A proline, with its rigid ring and no backbone hydrogen to donate, interrupts a lysine-rich helix on the surface of a thioredoxin from Oscillospiraceae. That helix and the loops and strands beside it form the site for an 81-residue minibinder built from three helices. Every structure here, and every gain, loss or tie, is a computational estimate rather than a measurement.

Target sequence: MPARVSADNFESEVLESQIPVLVDFYSDSCVPCKKIAPVLSKLETEYAEKVKIVKINTNFDTEITEKYGIEATPTLVLLNKGDEVSRLKGAVSRDDIVSLIDNIKEQI

Starting binder: GEEEEELDELFNQYVQLFEELVEEGDYEVYLAFRENFEEYLLDLEERIRERRNNERERRRLIVERLAYRYMRERLEEILEQ

The two are predicted to dock like this:
Amino acid sequence: MPARVSADNFESEVLESQIPVLVDFYSDSCVPCKKIAPVLSKLETEYAEKVKIVKINTNFDTEITEKYGIEATPTLVLLNKGDEVSRLKGAVSRDDIVSLIDNIKEQI
Amino acid sequence: GEEEEELDELFNQYVQLFEELVEEGDYEVYLAFRENFEEYLLDLEERIRERRNNERERRRLIVERLAYRYMRERLEEILEQ
């Protein structure tokens, strides 16, 4: 399961990461977020050396949520060395997430 | 009441969503859910504690926990077949 990140460790876990980071912005009331959770757990294992996957609860980390302009959950933001490369928002499918991760190889 | 109906609908939404994951036949997603299930429950218990001062949101998270436990039993039945 992707680790939950907050303001306390966002810089070290996300911005300072030496590999790309996929950030799952979720909320407690988001039912579609629950559908992608096991998909992200599987992809975290499958891509362990190529992408780091973390999650951020938008109900509690409002400053980070605002910084990235998160308007809906789930929103998946792909960062490379602290710079946003792309994002997916709304009711994303497993295929959409896999495509996002696979495109990391071409964007790096 | 109205809240009880909302909570029943929420439970059914979770059950349907988990049933869709099973019906897609993705054995690797099933294994990921089973292997990480205790972590999901521990995370959910923490979220319930964070909401102790918001009874409505806390009850919604308790319904999610119930749905997770239901799904755990269902996945174990599938494994036995």

Each candidate carries one or more mutations and is compared with the running best, initially the starting design. Mutated residues always belong to the binder, and the partners they touch belong to the target.

Q: Leu10 grazes Val31, Glu20 forms a salt bridge with Lys35, and Arg51 pairs with Asp28, hydrogen-bonds to Asn59 and rests on Phe60. Are L10M, E20Y and R51K together favourable or unfavourable?

A: Unfavourable, by prediction. No reliable bound structure emerges, so the cause is uncertain, though giving up the charge opposite Lys35 may contribute.

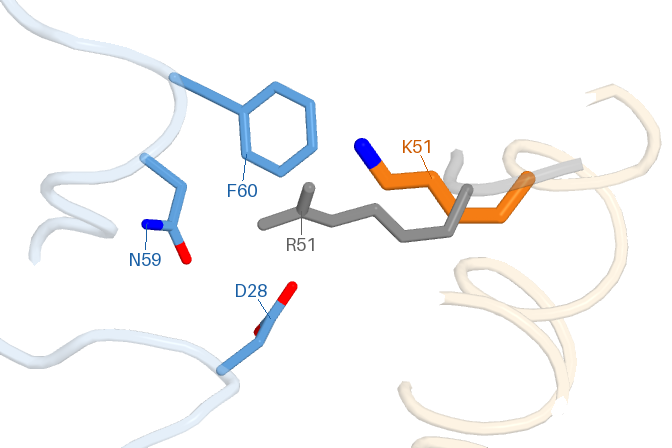
R51K, overlaid on the earlier pose near Asp28, Asn59 and Phe60, with the old side chain gray, the new one orange and target residues blue. Dashes in these pictures mark polar contacts in a single prediction; the text goes by what most predictions agree on, which may be fewer bonds.

Q: In the second helix, Val29 touches Pro38, Glu39 lies on Met1 and bonds to its backbone, and Tyr40 touches Met1 and hydrogen-bonds to Ser41. Should V29L, E39D and Y40D be avoided?

A: No, predicted binding rises sharply, and this becomes the running best. Leu29 reaches across Pro38, Val39 and Lys42, while Asp39 pairs with Lys55 and Asp40 with Lys34. The binder's Asn36 also settles against Met1 and Ala37. Broader hydrophobic cover and better charge matching could both help, but their shares cannot be separated.

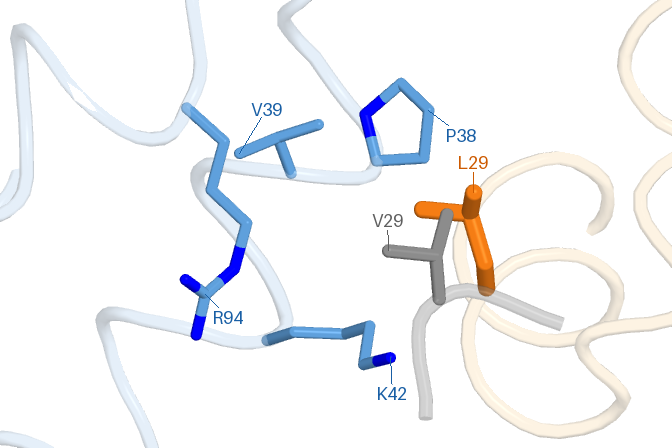
V29L with Pro38, Val39, Lys42 and Arg94.

Q: Asp26, in a loop, pairs with Lys42, and Ala32 sits on Pro38. Asn36 lies against Met1 and Ala37 and hydrogen-bonds to Ser41. Do D26M, A32I and N36K reduce binding?

A: Yes, the predicted drop is large, and the complex cannot be modelled with confidence. The set removes an acid, adds a positive charge near a basic surface and enlarges a small contact residue, any of which could hurt.

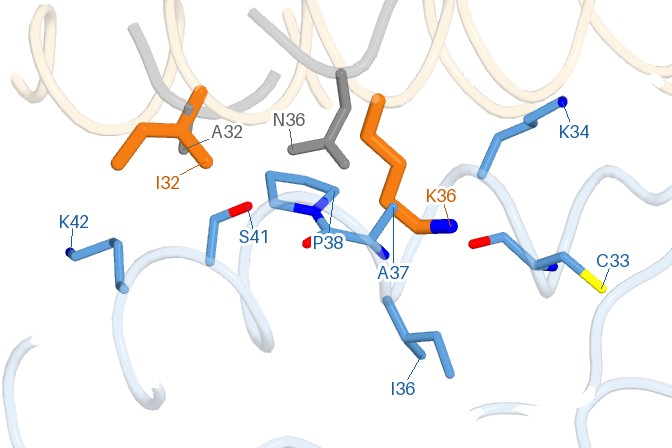
N36K and A32I, overlaid on the earlier pose near Ala37, Pro38, Ser41 and Lys42.

Q: Asp43, in the second helix, forms a salt bridge with Arg4. Is D43H favourable or unfavourable?

A: Favourable in the model, and it is carried forward. His43 lies against Arg4 and Asn57, and the binder's Asp40 picks up Lys55. A flat ring can stack on arginine's guanidinium group, which may fit this spot better than the acid does.

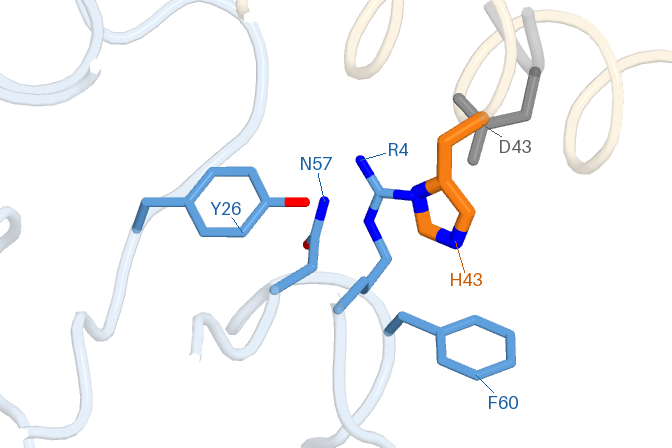
D43H with Arg4, Tyr26, Asn57 and Phe60.

Q: Asn36 still touches Met1 and Ala37 and bonds to Ser41. Should N36Q be avoided?

A: Yes, predicted binding falls steeply. Gln36 keeps Ala37 and finds a hydrogen bond to Lys55, but lets go of Met1 and Ser41, while the binder's Asp39 loses Arg4. The amide is unchanged, so the extra methylene probably puts it out of position.

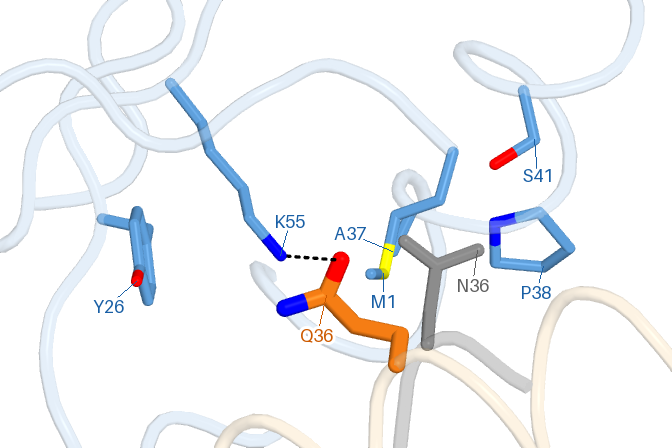
N36Q with Met1, Ala37, Ser41 and Lys55.

Q: Leu10 now touches Ser29, Asp26 pairs with Lys42, and Leu44 brushes Asp28. Do L10F, D26N and L44Y reduce binding?

A: Yes, by a wide predicted margin. Phe10 adds Val31, but neither Asn26 nor Tyr44 holds a lasting contact, and the binder's His43 slips off Asn57. The lost salt bridge is one plausible cost.

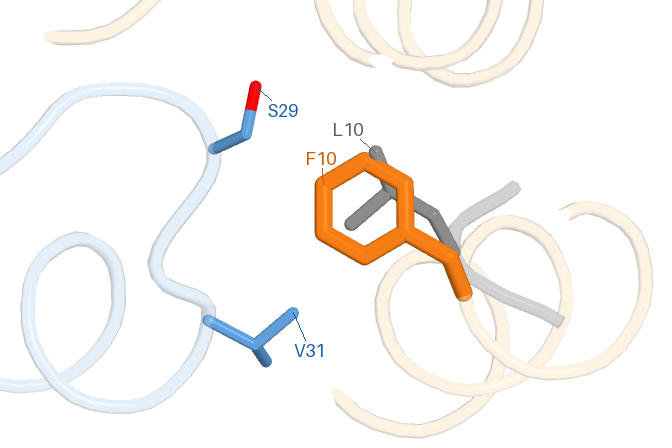
L10F with Ser29 and Val31.

Q: Leu29 covers Pro38, Val39 and Lys42, His43 rests on Arg4 and Asn57, and Leu66 has no stable partner. Are L29Y, H43E and L66R favourable or unfavourable?

A: Strongly unfavourable, as computed, with no trustworthy pose. Returning position 43 to an acid may undo the ring's benefit, but the other mutations could matter as much.

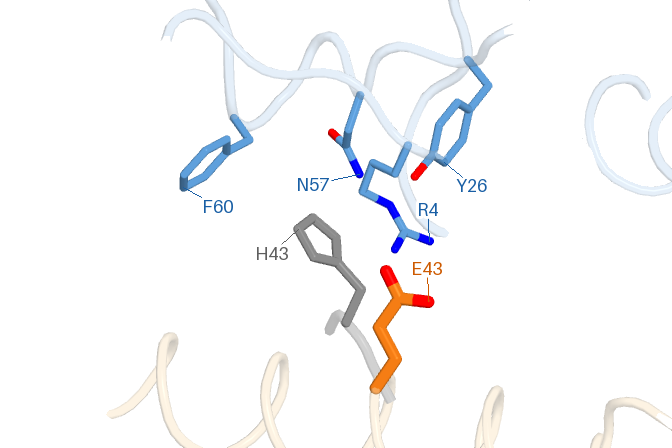
H43E, overlaid on the earlier pose near Arg4, Tyr26, Asn57 and Phe60.

Q: Tyr14, in the first helix, lies on Val31 and Lys34, and Arg34 makes no lasting contact. Asp39 touches Met1 and pairs with Arg4 and Lys55. Should Y14F, R34L and D39Y be avoided?

A: No, they improve predicted binding and all join the running best. Phe14 adds Ser29, while Leu34 stays off the target. Tyr39 spreads over Met1, Arg4 and Lys55 and bonds to the Arg4 backbone, and the binder's Glu64 gains bonds to Ser29 and Lys34. Long basic side chains offer an aromatic ring plenty of surface, which may outweigh the lost salt bridges, though no mutation can be credited alone.

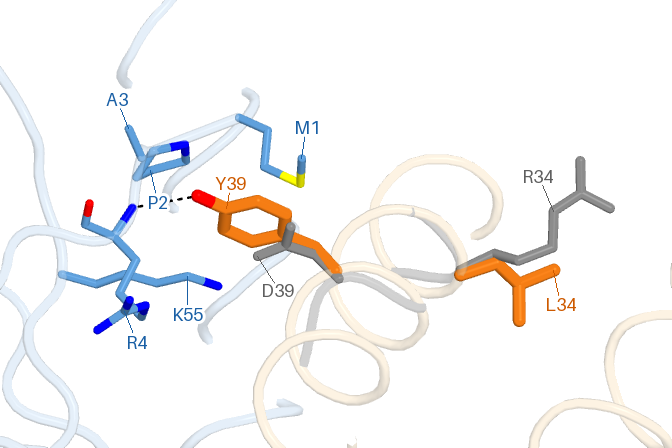
D39Y and R34L with Met1, Arg4 and Lys55.

Q: Leu44 rests against Asp28. Does L44I reduce binding?

A: No, predicted binding holds, and the running best keeps its leucine. Ile44 makes the same contact, suggesting that either branching pattern fits.

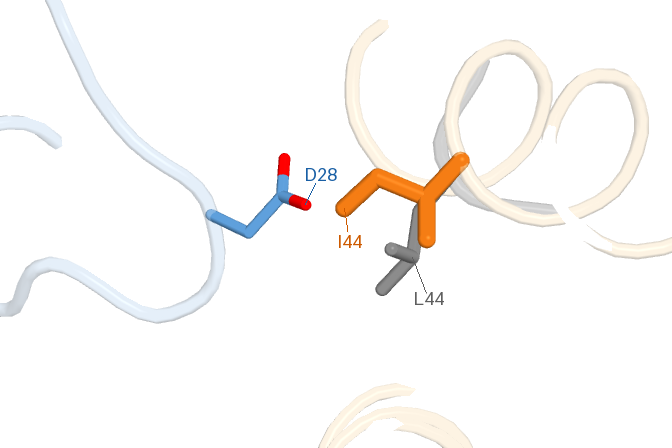
L44I with Asp28.

Q: Asn36 contacts Met1, Ala37 and Ser41, Leu41 has no steady partner, and Arg47 pairs with Asp28 while lying on Phe60. Are N36Q, L41V and R47H favourable or unfavourable?

A: Unfavourable, with a large predicted loss. Gln36 bonds to Lys55 and the Ala37 backbone but misses Ser41. His47 keeps only Phe60, and Val41 stays clear of the target. Given its earlier showing, the glutamine could account for much of this.

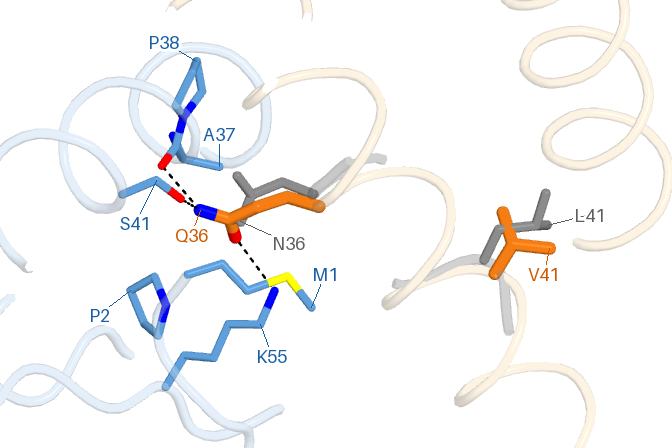
N36Q and L41V with Met1, Ala37, Ser41 and Lys55.

Q: Leu29 and Ala32 both cover Pro38, with Leu29 also reaching Val39 and Lys42, and Asn36 sits by Met1, Ala37 and Ser41. Should L29Y, A32L and N36E be avoided?

A: Yes, predicted binding drops. Yet Tyr29 adds a hydrogen bond to Arg94, Leu32 adds Ser41 and Lys42, and Glu36 keeps Ser41 while pairing with Arg4 and Lys55. The binder's Tyr39, however, loses Lys55 and its bond to Arg4, so the larger side chains may gain contacts at a neighbour's expense.

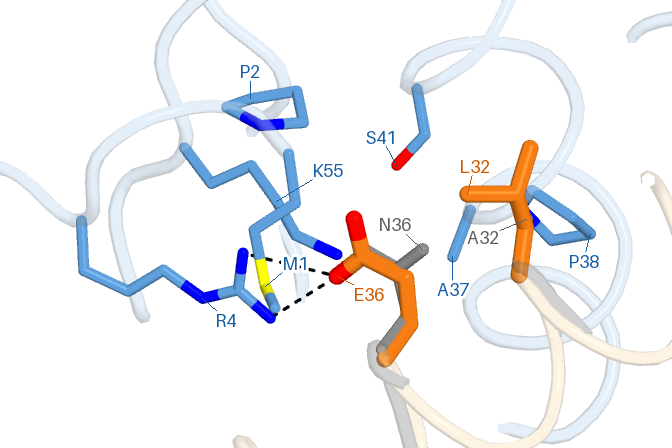
N36E and A32L with Arg4, Pro38, Ser41 and Lys55.

Q: Glu64, in the third helix, hydrogen-bonds to the side chain and backbone of Ser29 and pairs with Lys34. Does E64N reduce binding?

A: Yes, the model expects it to weaken. Asn64 only skims Asp28 and Lys34, and the binder's Arg47 loses its salt bridge to Asp28. Shorter and uncharged, asparagine seems unable to span the same partners.

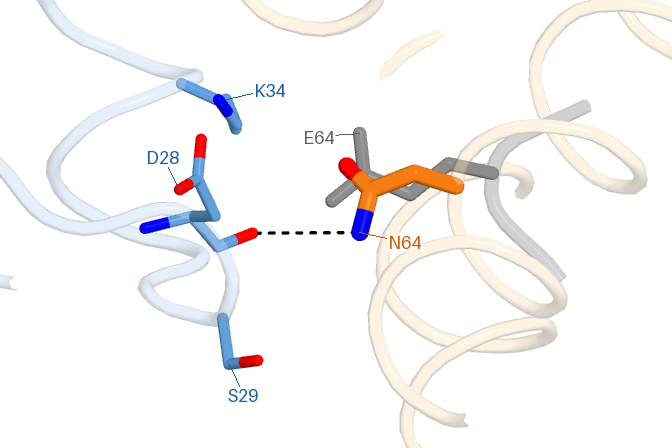
E64N with Asp28, Ser29 and Lys34.

Q: Asn36 holds Met1, Ala37 and Ser41, now with Tyr39 nearby. Is N36Q alone favourable or unfavourable in this setting?

A: Again heavily unfavourable by prediction. Gln36 retains Met1 and Ala37 but not the Ser41 hydrogen bond, and the binder's Glu64 loses Lys34 and the Ser29 backbone. Similar losses in different backgrounds suggest that length matters here.

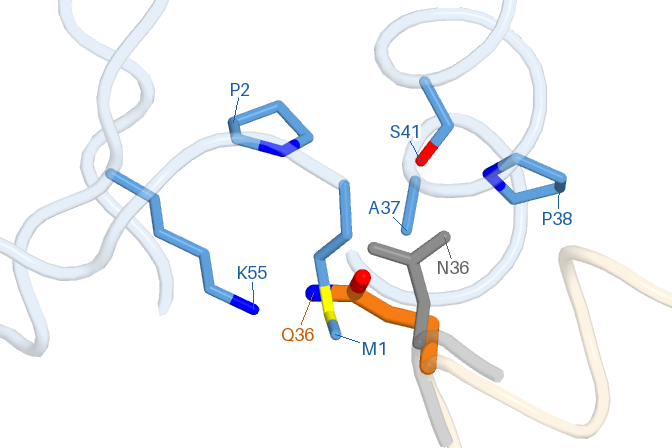
N36Q with Met1, Ala37, Pro38 and Ser41.

Q: Phe33 lies on Lys34 and Pro38, Glu35 on Met1, and Arg47 contacts Asp28 and Phe60. Should F33Y, E35I and R47K be avoided?

A: Not necessarily; they look neutral in the calculation and are not carried forward. Tyr33 and Ile35 keep the old contacts, and Lys47 keeps the salt bridge while leaving Phe60. Preserving most of the interactions probably explains the tie.

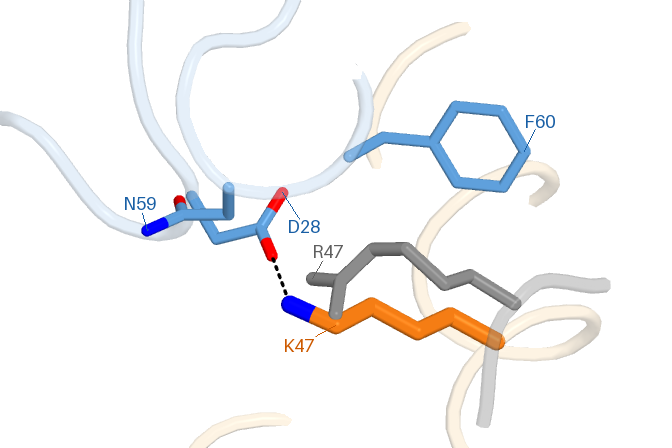
R47K with Asp28, Asn59 and Phe60.

Q: Phe14 covers Ser29, Val31 and Lys34. Asn36 bonds to Ser41, and Tyr39 to the Arg4 backbone. Do F14W, N36T and Y39F reduce binding?

A: Yes, severely in the prediction. Trp14 adds Cys30, but the binder's Leu17 loses Val31. Thr36 and Phe39 keep their packing and shed their hydrogen bonds, which suggests that filling the space is not enough, although the tryptophan may share the blame.

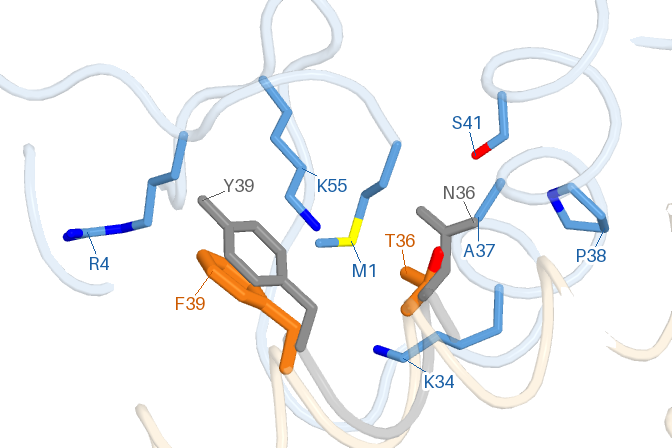
N36T and Y39F with Met1, Arg4, Ala37, Ser41 and Lys55.

Q: Leu17 lies on Val31, Lys34 and Lys35, Glu28 grazes Lys42, and Asp40 pairs with Lys34 and Lys55. Are L17F, E28D and D40N favourable or unfavourable?

A: Very unfavourable, as modelled, and no dependable complex appears. Crowding at position 17 and lost charge at position 40 are both possible causes.

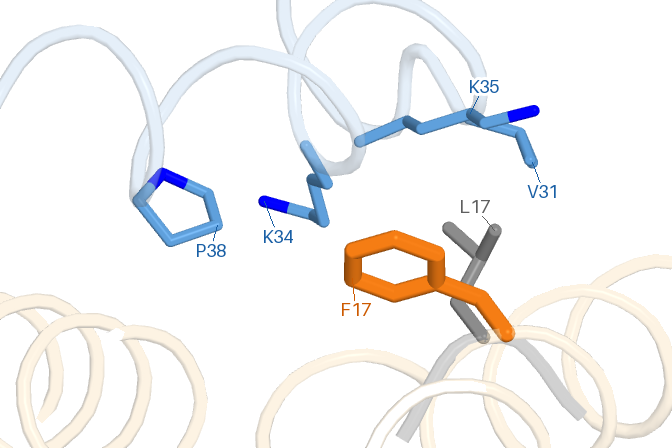
L17F, overlaid on the earlier pose near Val31, Lys34, Lys35 and Pro38.

Q: Phe14 rests on Ser29, Val31 and Lys34, Leu44 on Asp28, and Glu50 just reaches Phe60. Should F14A, L44A and E50D be avoided?

A: Yes, predicted binding falls a long way. None of the shortened side chains holds on to the target, and the binder's Asp40 loses Lys55. Stripping this much bulk probably loosens the fit.

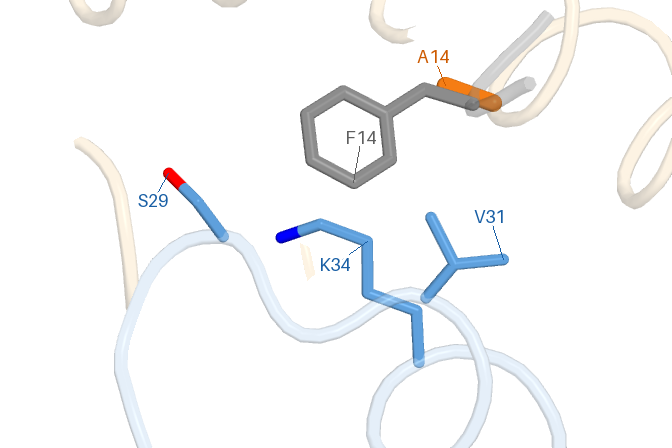
F14A with Ser29, Val31 and Lys34.

Q: Asp40 bridges Lys34 and Lys55. Does D40N alone reduce binding?

A: Yes, the computed loss is large. Asn40 makes only glancing contact with Tyr26 and the lysines, and the binder's Tyr39 and His43 loosen their hold on Arg4. Since the size hardly changes, the negative charge appears to be what counts.

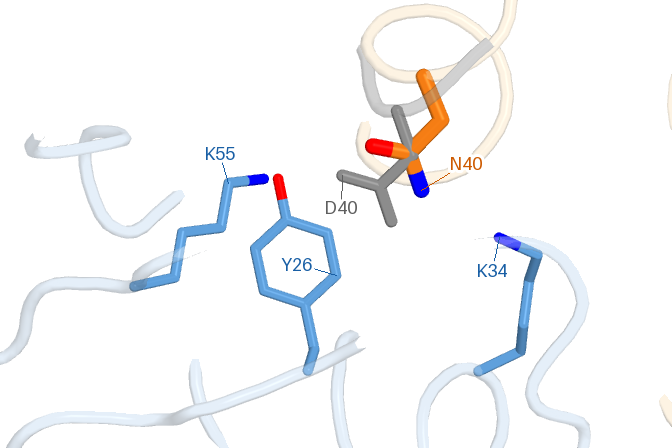
D40N with Tyr26, Lys34 and Lys55.

Q: Gln13 touches Val31, Phe14 covers Ser29, Val31 and Lys34, and Arg47 contacts Asp28 and Phe60. Are Q13M, F14Q and R47M favourable or unfavourable?

A: Neither; predicted binding is about level, and the running best stands. Met13 keeps Val31, Gln14 hydrogen-bonds to Lys34, and Met47 keeps Phe60. Salt bridges disappear at binder positions 40 and 47, so the contacts do not fully explain the tie. Neither the ring at 14 nor the charge at 47 seems indispensable in this combination.

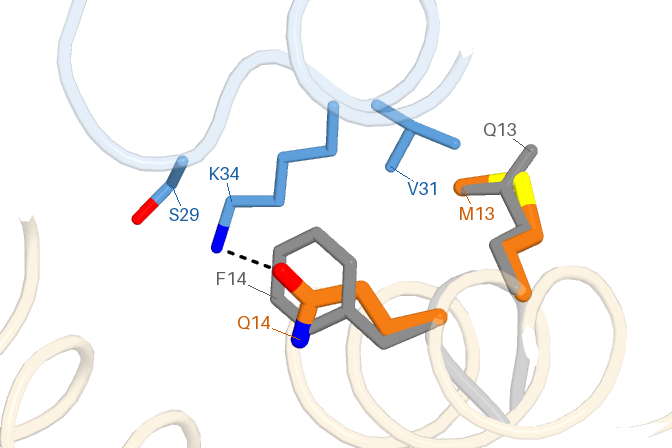
F14Q and Q13M with Ser29, Val31 and Lys34.

The best design overall carries Y14F, V29L, R34L, E39Y, Y40D and D43H, with position 39 passing through aspartate on the way. It has a confidently modelled interface and is predicted to bind far better than the start.

Final binder: GEEEEELDELFNQFVQLFEELVEEGDYELYLAFLENFEYDLLHLEERIRERRNNERERRRLIVERLAYRYMRERLEEILEQ

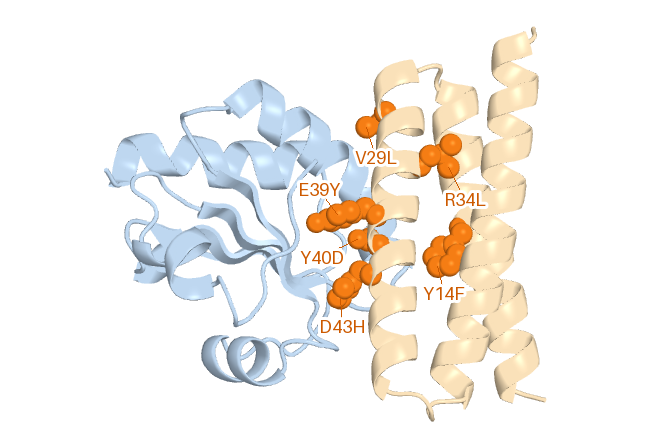
The final complex, with the target pale blue, the binder pale orange and side chains that differ from the start as orange spheres.

The predictions favour a binder anchored by its second helix. The clearest needs are a compact asparagine at position 36, bonding to the target's Ser41, and a negative charge at 40, between the target's Lys34 and Lys55. Histidine at 43 does better than aspartate against Arg4, and glutamate at 64 does better than asparagine at reaching Ser29 and Lys34.

Support for the rest comes from grouped mutations. It points to tyrosine at 39 over the target's Met1, Arg4 and Lys55, leucine at 29 and alanine at 32 over Pro38, an acid at 26 facing Lys42, and phenylalanine at 14 and leucine at 17 on Val31 and Lys34. Binder positions 13, 14, 33, 35, 44 and 47 tolerate some substitutions.

The models argue against lengthening Asn36, neutralising Asp40, replacing Glu64 with a short amide or trimming several contact residues at once. They also give no reason to add bulk merely to touch more of the target, especially when that disturbs a well-placed hydrogen bond or salt bridge.